Mutating an antibody Fv against a bacterial DUF2442 protein

The only cysteine in the target, a bacterial DUF2442 domain-containing protein, lay in a short loop at the end of a β-strand. That strand, the neighbouring helices and a polar loop formed the site for an antibody Fv. All structures and outcomes described here were computed, and no affinity was measured.

Target sequence: MLHLIKQINRVEPFKLNVLFNTGETKTVDLNQKLIDWSRSENSKFKDLLNPDYFMTVKLNTDLETVYWDNGIDFCPDSLYDWGK

Starting Fv: VH: EVQLLESGGGLVQPGGSLRLSCAASGFTFSKDAMMWVRQAPGKGLEWVSSIDAEGHVRFYADTVKGRFTISRDNSKNTLYLQMNSLRAEDTAVYYCARVESKEDPELSYWGQGTLVTVSS VL: QSALTQPASVSGSPGQSITISCTGTSSDVKISNSVSWYQQHPGKAPKLMIYDVSKRPSGVSNRFSGSKSGNTASLTISGLQAEDEADYYCSSSADVTTYVFGTGTKVTVL

Predicted complex (target, then binder):
Amino acid sequence: MLHLIKQINRVEPFKLNVLFNTGETKTVDLNQKLIDWSRSENSKFKDLLNPDYFMTVKLNTDLETVYWDNGIDFCPDSLYDWGK
Amino acid sequence: EVQLLESGGGLVQPGGSLRLSCAASGFTFSKDAMMWVRQAPGKGLEWVSSIDAEGHVRFYADTVKGRFTISRDNSKNTLYLQMNSLRAEDTAVYYCARVESKEDPELSYWGQGTLVTVSS
Amino acid sequence: QSALTQPASVSGSPGQSITISCTGTSSDVKISNSVSWYQQHPGKAPKLMIYDVSKRPSGVSNRFSGSKSGNTASLTISGLQAEDEADYYCSSSADVTTYVFGTGTKVTVL
Repeated sequence: MLHLIKQINRVEPFKLNVLFNTGETKTVDLNQKLIDWSRSENSKFKDLLNPDYFMTVKLNTDLETVYWDNGIDFCPDSLYDWGK
Repeated sequence: EVQLLESGGGLVQPGGSLRLSCAASGFTFSKDAMMWVRQAPGKGLEWVSSIDAEGHVRFYADTVKGRFTISRDNSKNTLYLQMNSLRAEDTAVYYCARVESKEDPELSYWGQGTLVTVSS
Repeated sequence: QSALTQPASVSGSPGQSITISCTGTSSDVKISNSVSWYQQHPGKAPKLMIYDVSKRPSGVSNRFSGSKSGNTASLTISGLQAEDEADYYCSSSADVTTYVFGTGTKVTVL
């Protein structure tokens, strides 16, 4: 089933608490994933390891996804599966 | 034989939406990161969006972020591009392509492209 | 839009060698060790000619060679032939988040 992000409830470094189209609210901890992905040369994932930058995450209400201005987003189905 | 076959292009008015598909065969699709690359008539190649092999992480060019969504279904060997709020400058041939990997850097897979025309 | 800088056009006579440059312009638009070169004939998809700066895929003529020095990569076509008339693009990528194409070069065979 396709999941969509309806609302960002809370943001902390490096966690997102989001409301899904299923009515479920989940907290997703991205810390270790961001560390792992940031190992590539010139990776823009390194921007997300800056706590102040991570806090700038936005909700796209038309696409119902979360994103950062540097062009990165995470698939809502993945956030759902990772969330607790 | 490796194939990438794009579909879903066509004529659409500004503000409209289209969904492009890319059917993959002849290789292990789920092993490779994929991208969409577009080329406006008479212009160069412009990277649009990429997605990792598992479909977790997506990245977008500034010109399309907030309007386009890349996705994949590895069980169907298919890559997608949902295009919303289309503009005349989105008119281009859209190619589905494999992103280069360190393991198999010589492998280059491109579709033949699908034309998207955004015009009144 | 960020792009690697290439000359708009390069021309040569049959049998000559030509070289196409591809230059990064800033810390955000850099040439990496994963430089590729693509050939594109009109109406066709791009074809990979060079990967990893200087390596040729199977089936690509040894008339095509690549090199890199500093923030500039180069494609050299020796023994220029009519079928080499096409557009050529460099690209550089380190991972899914750092993908960039060059501005493209039209090669004309005189």

Residues are numbered sequentially along each chain, without an antibody numbering scheme. In the starting model, heavy-chain H56, R58 and Y60 formed backbone hydrogen bonds with target C75, D73 and G71, respectively, much as adjacent strands pair in a sheet. Light-chain CDR-L3 lay against target residues S40 to F45. Each variant was compared with the parent, the best design up to that point.

Heavy-chain F59→Y together with light-chain T98→I was predicted to impair binding severely. In the parent, F59 of CDR-H2 rested against target K44, N70, G71 and I72, while T98 of CDR-L3 touched target N42. The variant added a hydroxyl at one position and removed one at the other. It could not be placed reliably on the target, and neither mutation could be blamed individually.

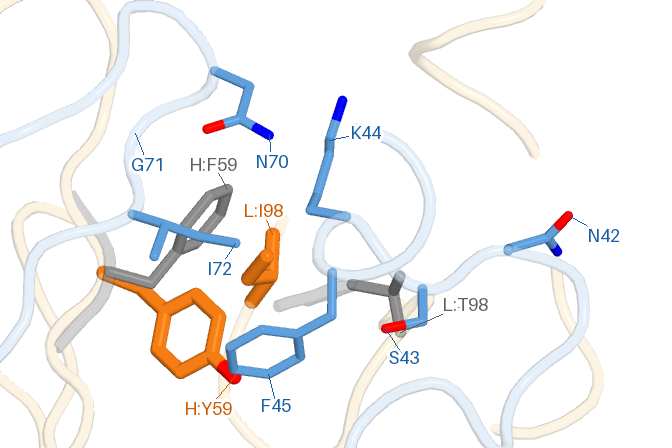
Heavy-chain F59→Y and light-chain T98→I near target N42, K44 and I72, with old side chains gray, new ones orange and target residues blue. Only one of the repeated predictions is pictured each time, with dashes for its possible hydrogen bonds; the description keeps to bonds found in a majority of the models.

With light-chain T97→S, the modelled interface deteriorated. This CDR-L3 threonine had hydrogen-bonded to the backbone of target K44 and lain against K44, F45 and I72, whereas serine only grazed K44. Both residues carry a hydroxyl, so the threonine methyl group probably supplied the nonpolar contact and held that hydroxyl in position.

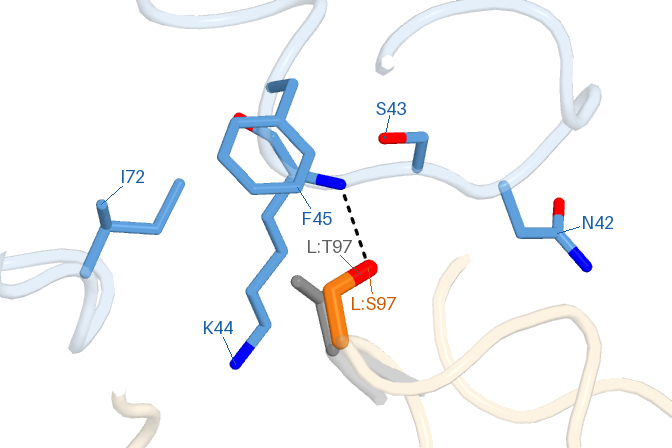
Light-chain T97→S with target K44, F45 and I72.

Light-chain D95→K, also in CDR-L3, was expected to reduce affinity sharply. The aspartate had touched target S40 and hydrogen-bonded to S43. Lysine lay against S43 and K44 without that bond, and bringing its positive charge near another lysine may have added to the cost.

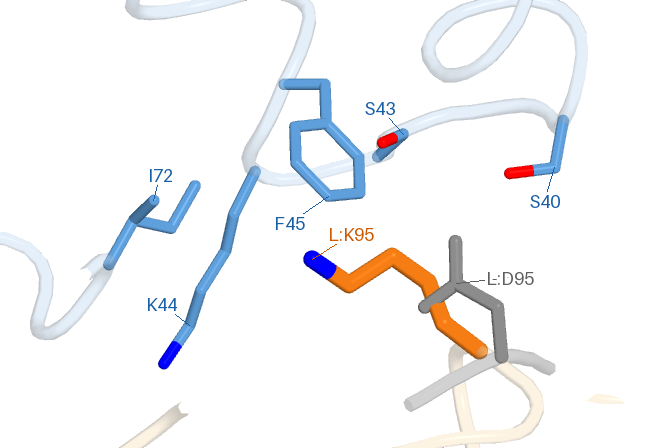
Light-chain D95→K with target S40, S43 and K44.

When heavy-chain R58→Y was combined with light-chain T97→S, the modelled interface deteriorated greatly, and no dependable binding mode emerged. R58 of CDR-H2 had contacted target C75 and formed a salt bridge with D73, which uncharged tyrosine cannot do. Because T97→S alone had been less damaging, the loss of the arginine probably contributed.

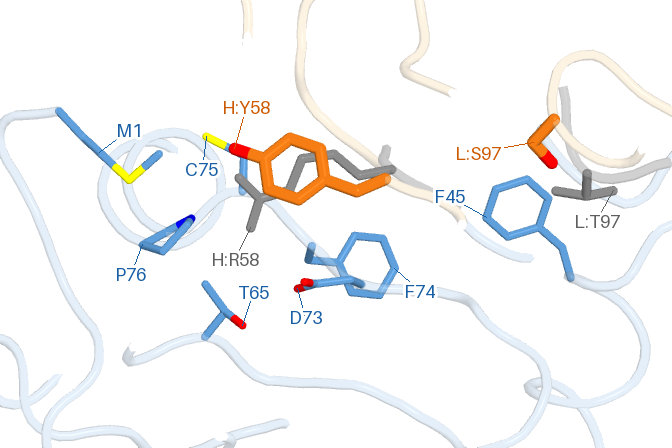
Heavy-chain R58→Y and light-chain T97→S with target F45, D73 and C75.

Light-chain D95→L was predicted to weaken binding greatly. Leucine resembles aspartate in its branching but cannot accept a side-chain hydrogen bond from target S43. The complex was too uncertain for new contacts to be read, although the result suggested that shape alone was insufficient beside this polar loop.

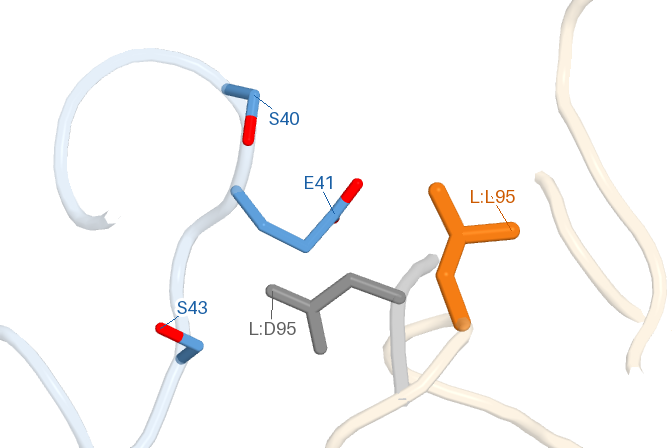
Light-chain D95→L with target S40, E41 and S43.

Heavy-chain F59→H left predicted binding essentially unchanged. Histidine kept the contacts with target K44, G71 and I72 and hydrogen-bonded to the backbone of N70. Elsewhere, light-chain D95 gained a hydrogen bond to the target K44 backbone and a contact with F45, while heavy-chain Y60 lost contact with target D73. New hydrogen bonds need not bring a net gain, since polar groups give up water to form them. The parent was retained.

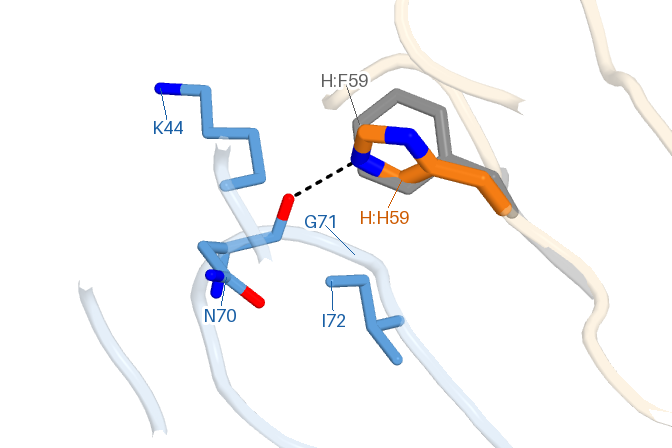
Heavy-chain F59→H with target K44, N70, G71 and I72.

The heavy-chain pair H56→P and V57→T, both in CDR-H2, was expected to reduce affinity drastically. Besides pairing with the backbone of target C75, H56 had hydrogen-bonded to S78 and rested against W82. V57 had occupied an aromatic patch of target W37, F45 and F74. Proline lacks a backbone NH and threonine brings a hydroxyl to a nonpolar surface, so either could have explained why no credible complex was obtained.

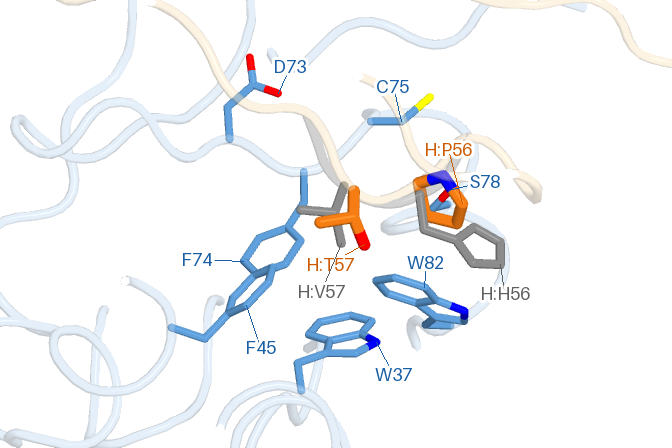
Heavy-chain H56→P and V57→T, laid onto the parent's pose, with target W37, F45, F74, C75 and S78.

Heavy-chain G55→S was predicted to impair binding. The CDR-H2 glycine had only brushed target C75 and S78, and the serine gained a hydrogen bond to S78 through its backbone. The contacts therefore did not explain the loss. Glycine may have allowed a loop conformation that serine strained.

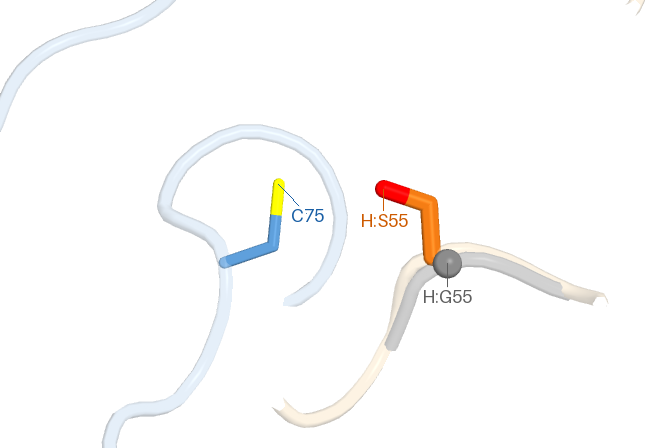
Heavy-chain G55→S beside target C75.

Heavy-chain V57→L with R58→Y caused a large deterioration in the modelled interface. The pair put a longer side chain at the target's aromatic patch and removed the charge that complemented target D73. The variant had no trustworthy placement, and the two effects could not be separated.

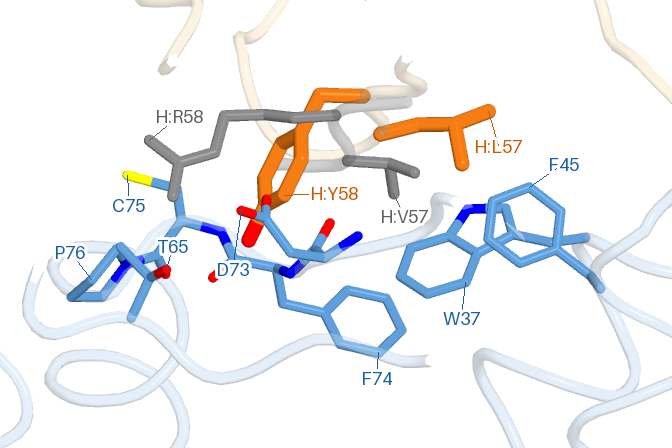
Heavy-chain V57→L and R58→Y, laid onto the parent's pose, with target W37, F45, D73 and F74.

Heavy-chain F59→L together with light-chain N33→K was predicted to improve binding. Leucine kept the contacts with target G71 and I72 but gave up K44 and N70. In CDR-L1, where N33 had made no lasting contact, K33 hydrogen-bonded through its backbone to target E41. Light-chain S32 also gained a hydrogen bond to target N42, and light-chain K30 came against the same residue. A positive charge near E41 may have helped, but no salt bridge was seen, and the credit could not be divided between the mutations. Both were carried into the new parent.

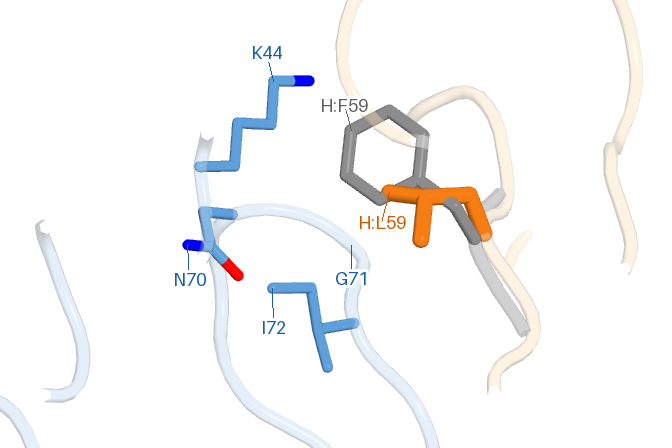
Heavy-chain F59→L with target K44, N70, G71 and I72.

Heavy-chain H56→W was expected to lower affinity steeply. Histidine had combined a hydrogen bond to target S78 with a fit against S78 and W82. The larger indole might have crowded this spot and disturbed the backbone pairing with C75, but the model was too uncertain to show it.

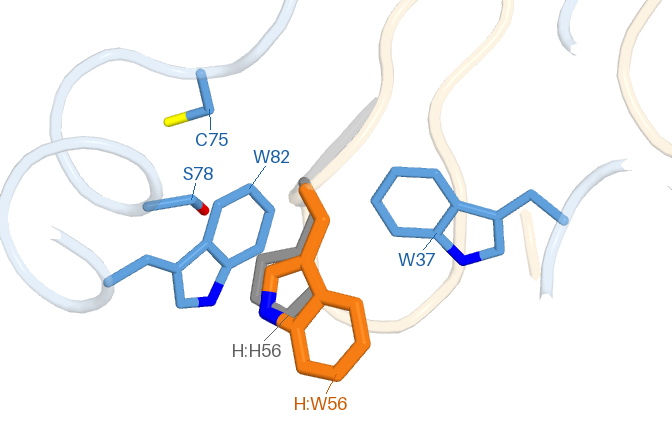
Heavy-chain H56→W with target C75, S78 and W82.

With the light-chain reversion K33→N and light-chain A94→K, the modelled interface deteriorated markedly. A94 of CDR-L3 had sat against target E41, whereas lysine only skimmed S40 and E41. The bond from light-chain position 33 to E41 disappeared, as did the CDR-L1 contacts with target N42 and the contact of light-chain D95 with target S40. Moving the lysine thus failed to preserve the hold on this loop, though either mutation could have been responsible.

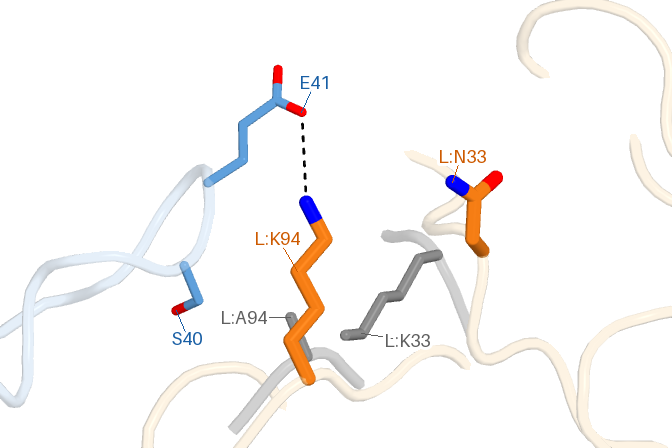
Light-chain K33→N and A94→K with target S40 and E41.

Heavy-chain V57→Y with light-chain T98→Y made no appreciable difference to predicted affinity. Y57 still met target W37, F45 and F74, and Y98 still met N42. Contacts were lost between heavy-chain R58 and target C75, light-chain K30 and target N42, and light-chain A94 and target E41. Both rings were accommodated, at least in combination, but the parent was kept.

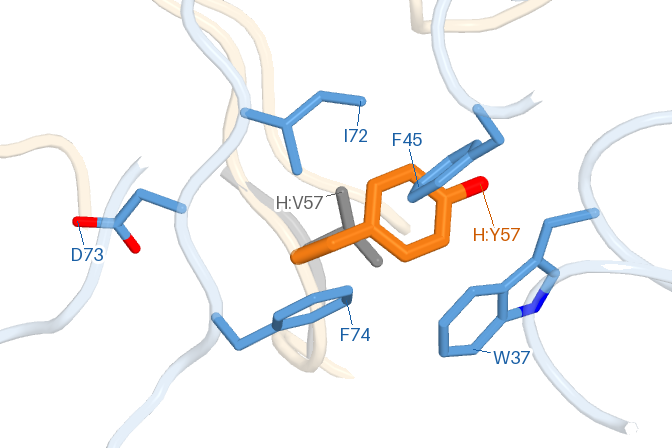
Heavy-chain V57→Y with target W37, F45 and F74.

On its own, heavy-chain V57→L was predicted to impair binding substantially. Leucine reached the same aromatic residues as valine, and heavy-chain K65 gained a contact with target D69. However, light-chain S32 lost its hydrogen bond to target N42, and light-chain A94 and D95 lost contact with target E41 and S40. Since tyrosine had been tolerated in the preceding pair, size alone was an unlikely cause. Leucine's shape may have shifted the Fv enough to loosen the light chain.

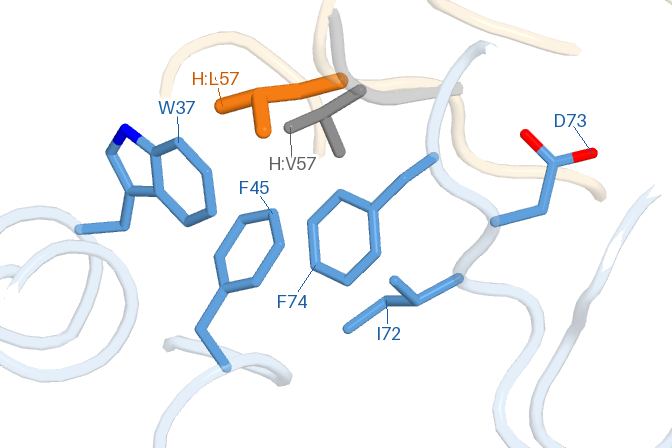
Heavy-chain V57→L with target W37, F45 and F74.

For light-chain D95→T, a large reduction in affinity was expected. The parent's contacts with target S40 and S43 gave way to a complex that could not be modelled with confidence. Threonine is polar, but shorter than aspartate and uncharged. Taken with the lysine and leucine variants, this suggested a preference for the carboxylate itself.

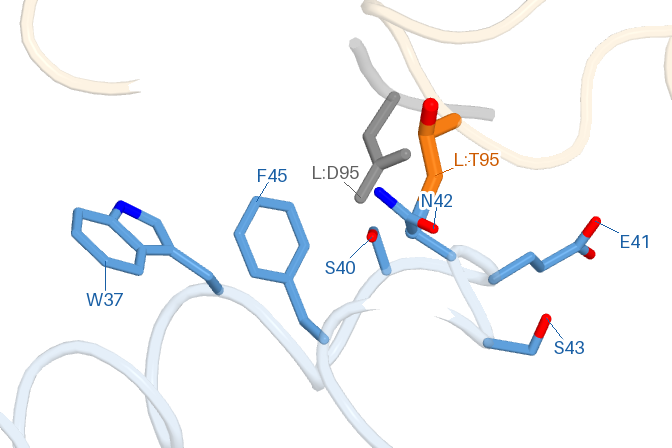
Light-chain D95→T with target S40, S43 and F45.

The modelled interface deteriorated considerably with light-chain I31→S. This CDR-L1 isoleucine had only lightly touched target E41 and N42, and serine still grazed N42. Yet light-chain K30 and S32 lost hold of N42, and light-chain A94 exchanged its E41 contact for one with N42 and a backbone hydrogen bond to S40. Heavy-chain L59 also reached target K44. The isoleucine may have mattered chiefly as a support for its own loop.

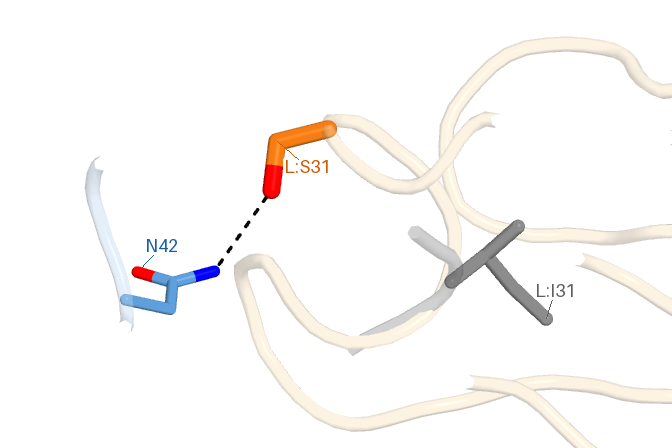
Light-chain I31→S beside target N42, with the parent laid onto the new pose.

Light-chain I31→T was predicted to impair binding heavily. Threonine made no persistent target contact. Heavy-chain L59 again met target K44, and light-chain K30, S32 and A94 again lost their contacts with target N42 and E41. Keeping the β-branch was not enough, which pointed to a need for nonpolar bulk.

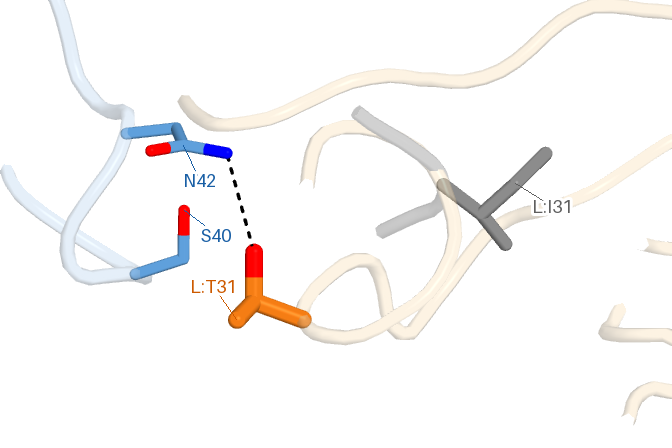
Light-chain I31→T near target S40 and N42, with the parent laid onto the new pose.

Heavy-chain L59→V was expected to enhance affinity. Valine made only glancing contact with target G71 and I72, where leucine had rested more firmly, but light-chain T97 regained contact with I72. The smaller side chain may have let CDR-L3 settle closer, and its β-branch may have favored the extended backbone that paired with the target strand. This variant became the parent.

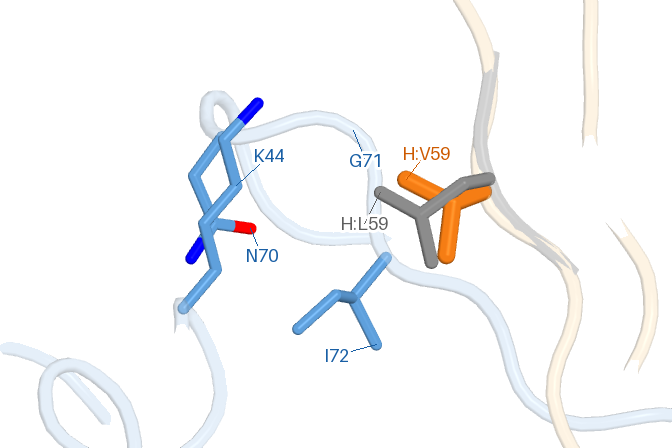
Heavy-chain L59→V with target K44, N70, G71 and I72.

That variant was the best design overall. It differed from the starting Fv by heavy-chain F59→V and light-chain N33→K, and its interface was modelled with confidence and predicted to bind far better.

Final Fv: VH: EVQLLESGGGLVQPGGSLRLSCAASGFTFSKDAMMWVRQAPGKGLEWVSSIDAEGHVRVYADTVKGRFTISRDNSKNTLYLQMNSLRAEDTAVYYCARVESKEDPELSYWGQGTLVTVSS VL: QSALTQPASVSGSPGQSITISCTGTSSDVKISKSVSWYQQHPGKAPKLMIYDVSKRPSGVSNRFSGSKSGNTASLTISGLQAEDEADYYCSSSADVTTYVFGTGTKVTVL

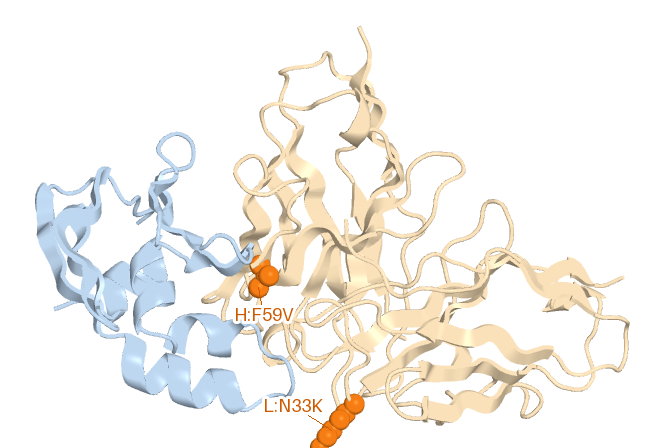
The whole final complex, with the target pale blue, the Fv pale orange and side chains that differ from the start shown as orange spheres.

Overall, the predictions favored a binder that paired its backbone with target G71 to C75 while holding the loop from S40 to S43. On the heavy chain, they favored glycine at 55, histidine at 56 beside target S78 and W82, valine at 57 against the aromatic patch, arginine at 58 opposite target D73, and a small nonpolar residue at 59. Tyrosine at 57 was tolerated within a pair, and R58 was replaced only in pairs. On the light chain, they favored aspartate at 95 for target S43, threonine at 97 for target K44, F45 and I72, and isoleucine at 31, apparently to keep CDR-L1 against target E41 and N42. Lysine at light-chain 33 belonged to the best design, although its effect was never isolated.

The predictions disfavored serine at heavy-chain 55, tryptophan at 56 and leucine at 57, along with every tested replacement of light-chain I31, D95 and T97. An added hydrogen bond or a larger side chain was no guarantee of a better modelled interface, and mutations that let the light chain slip from target N42 were consistently costly.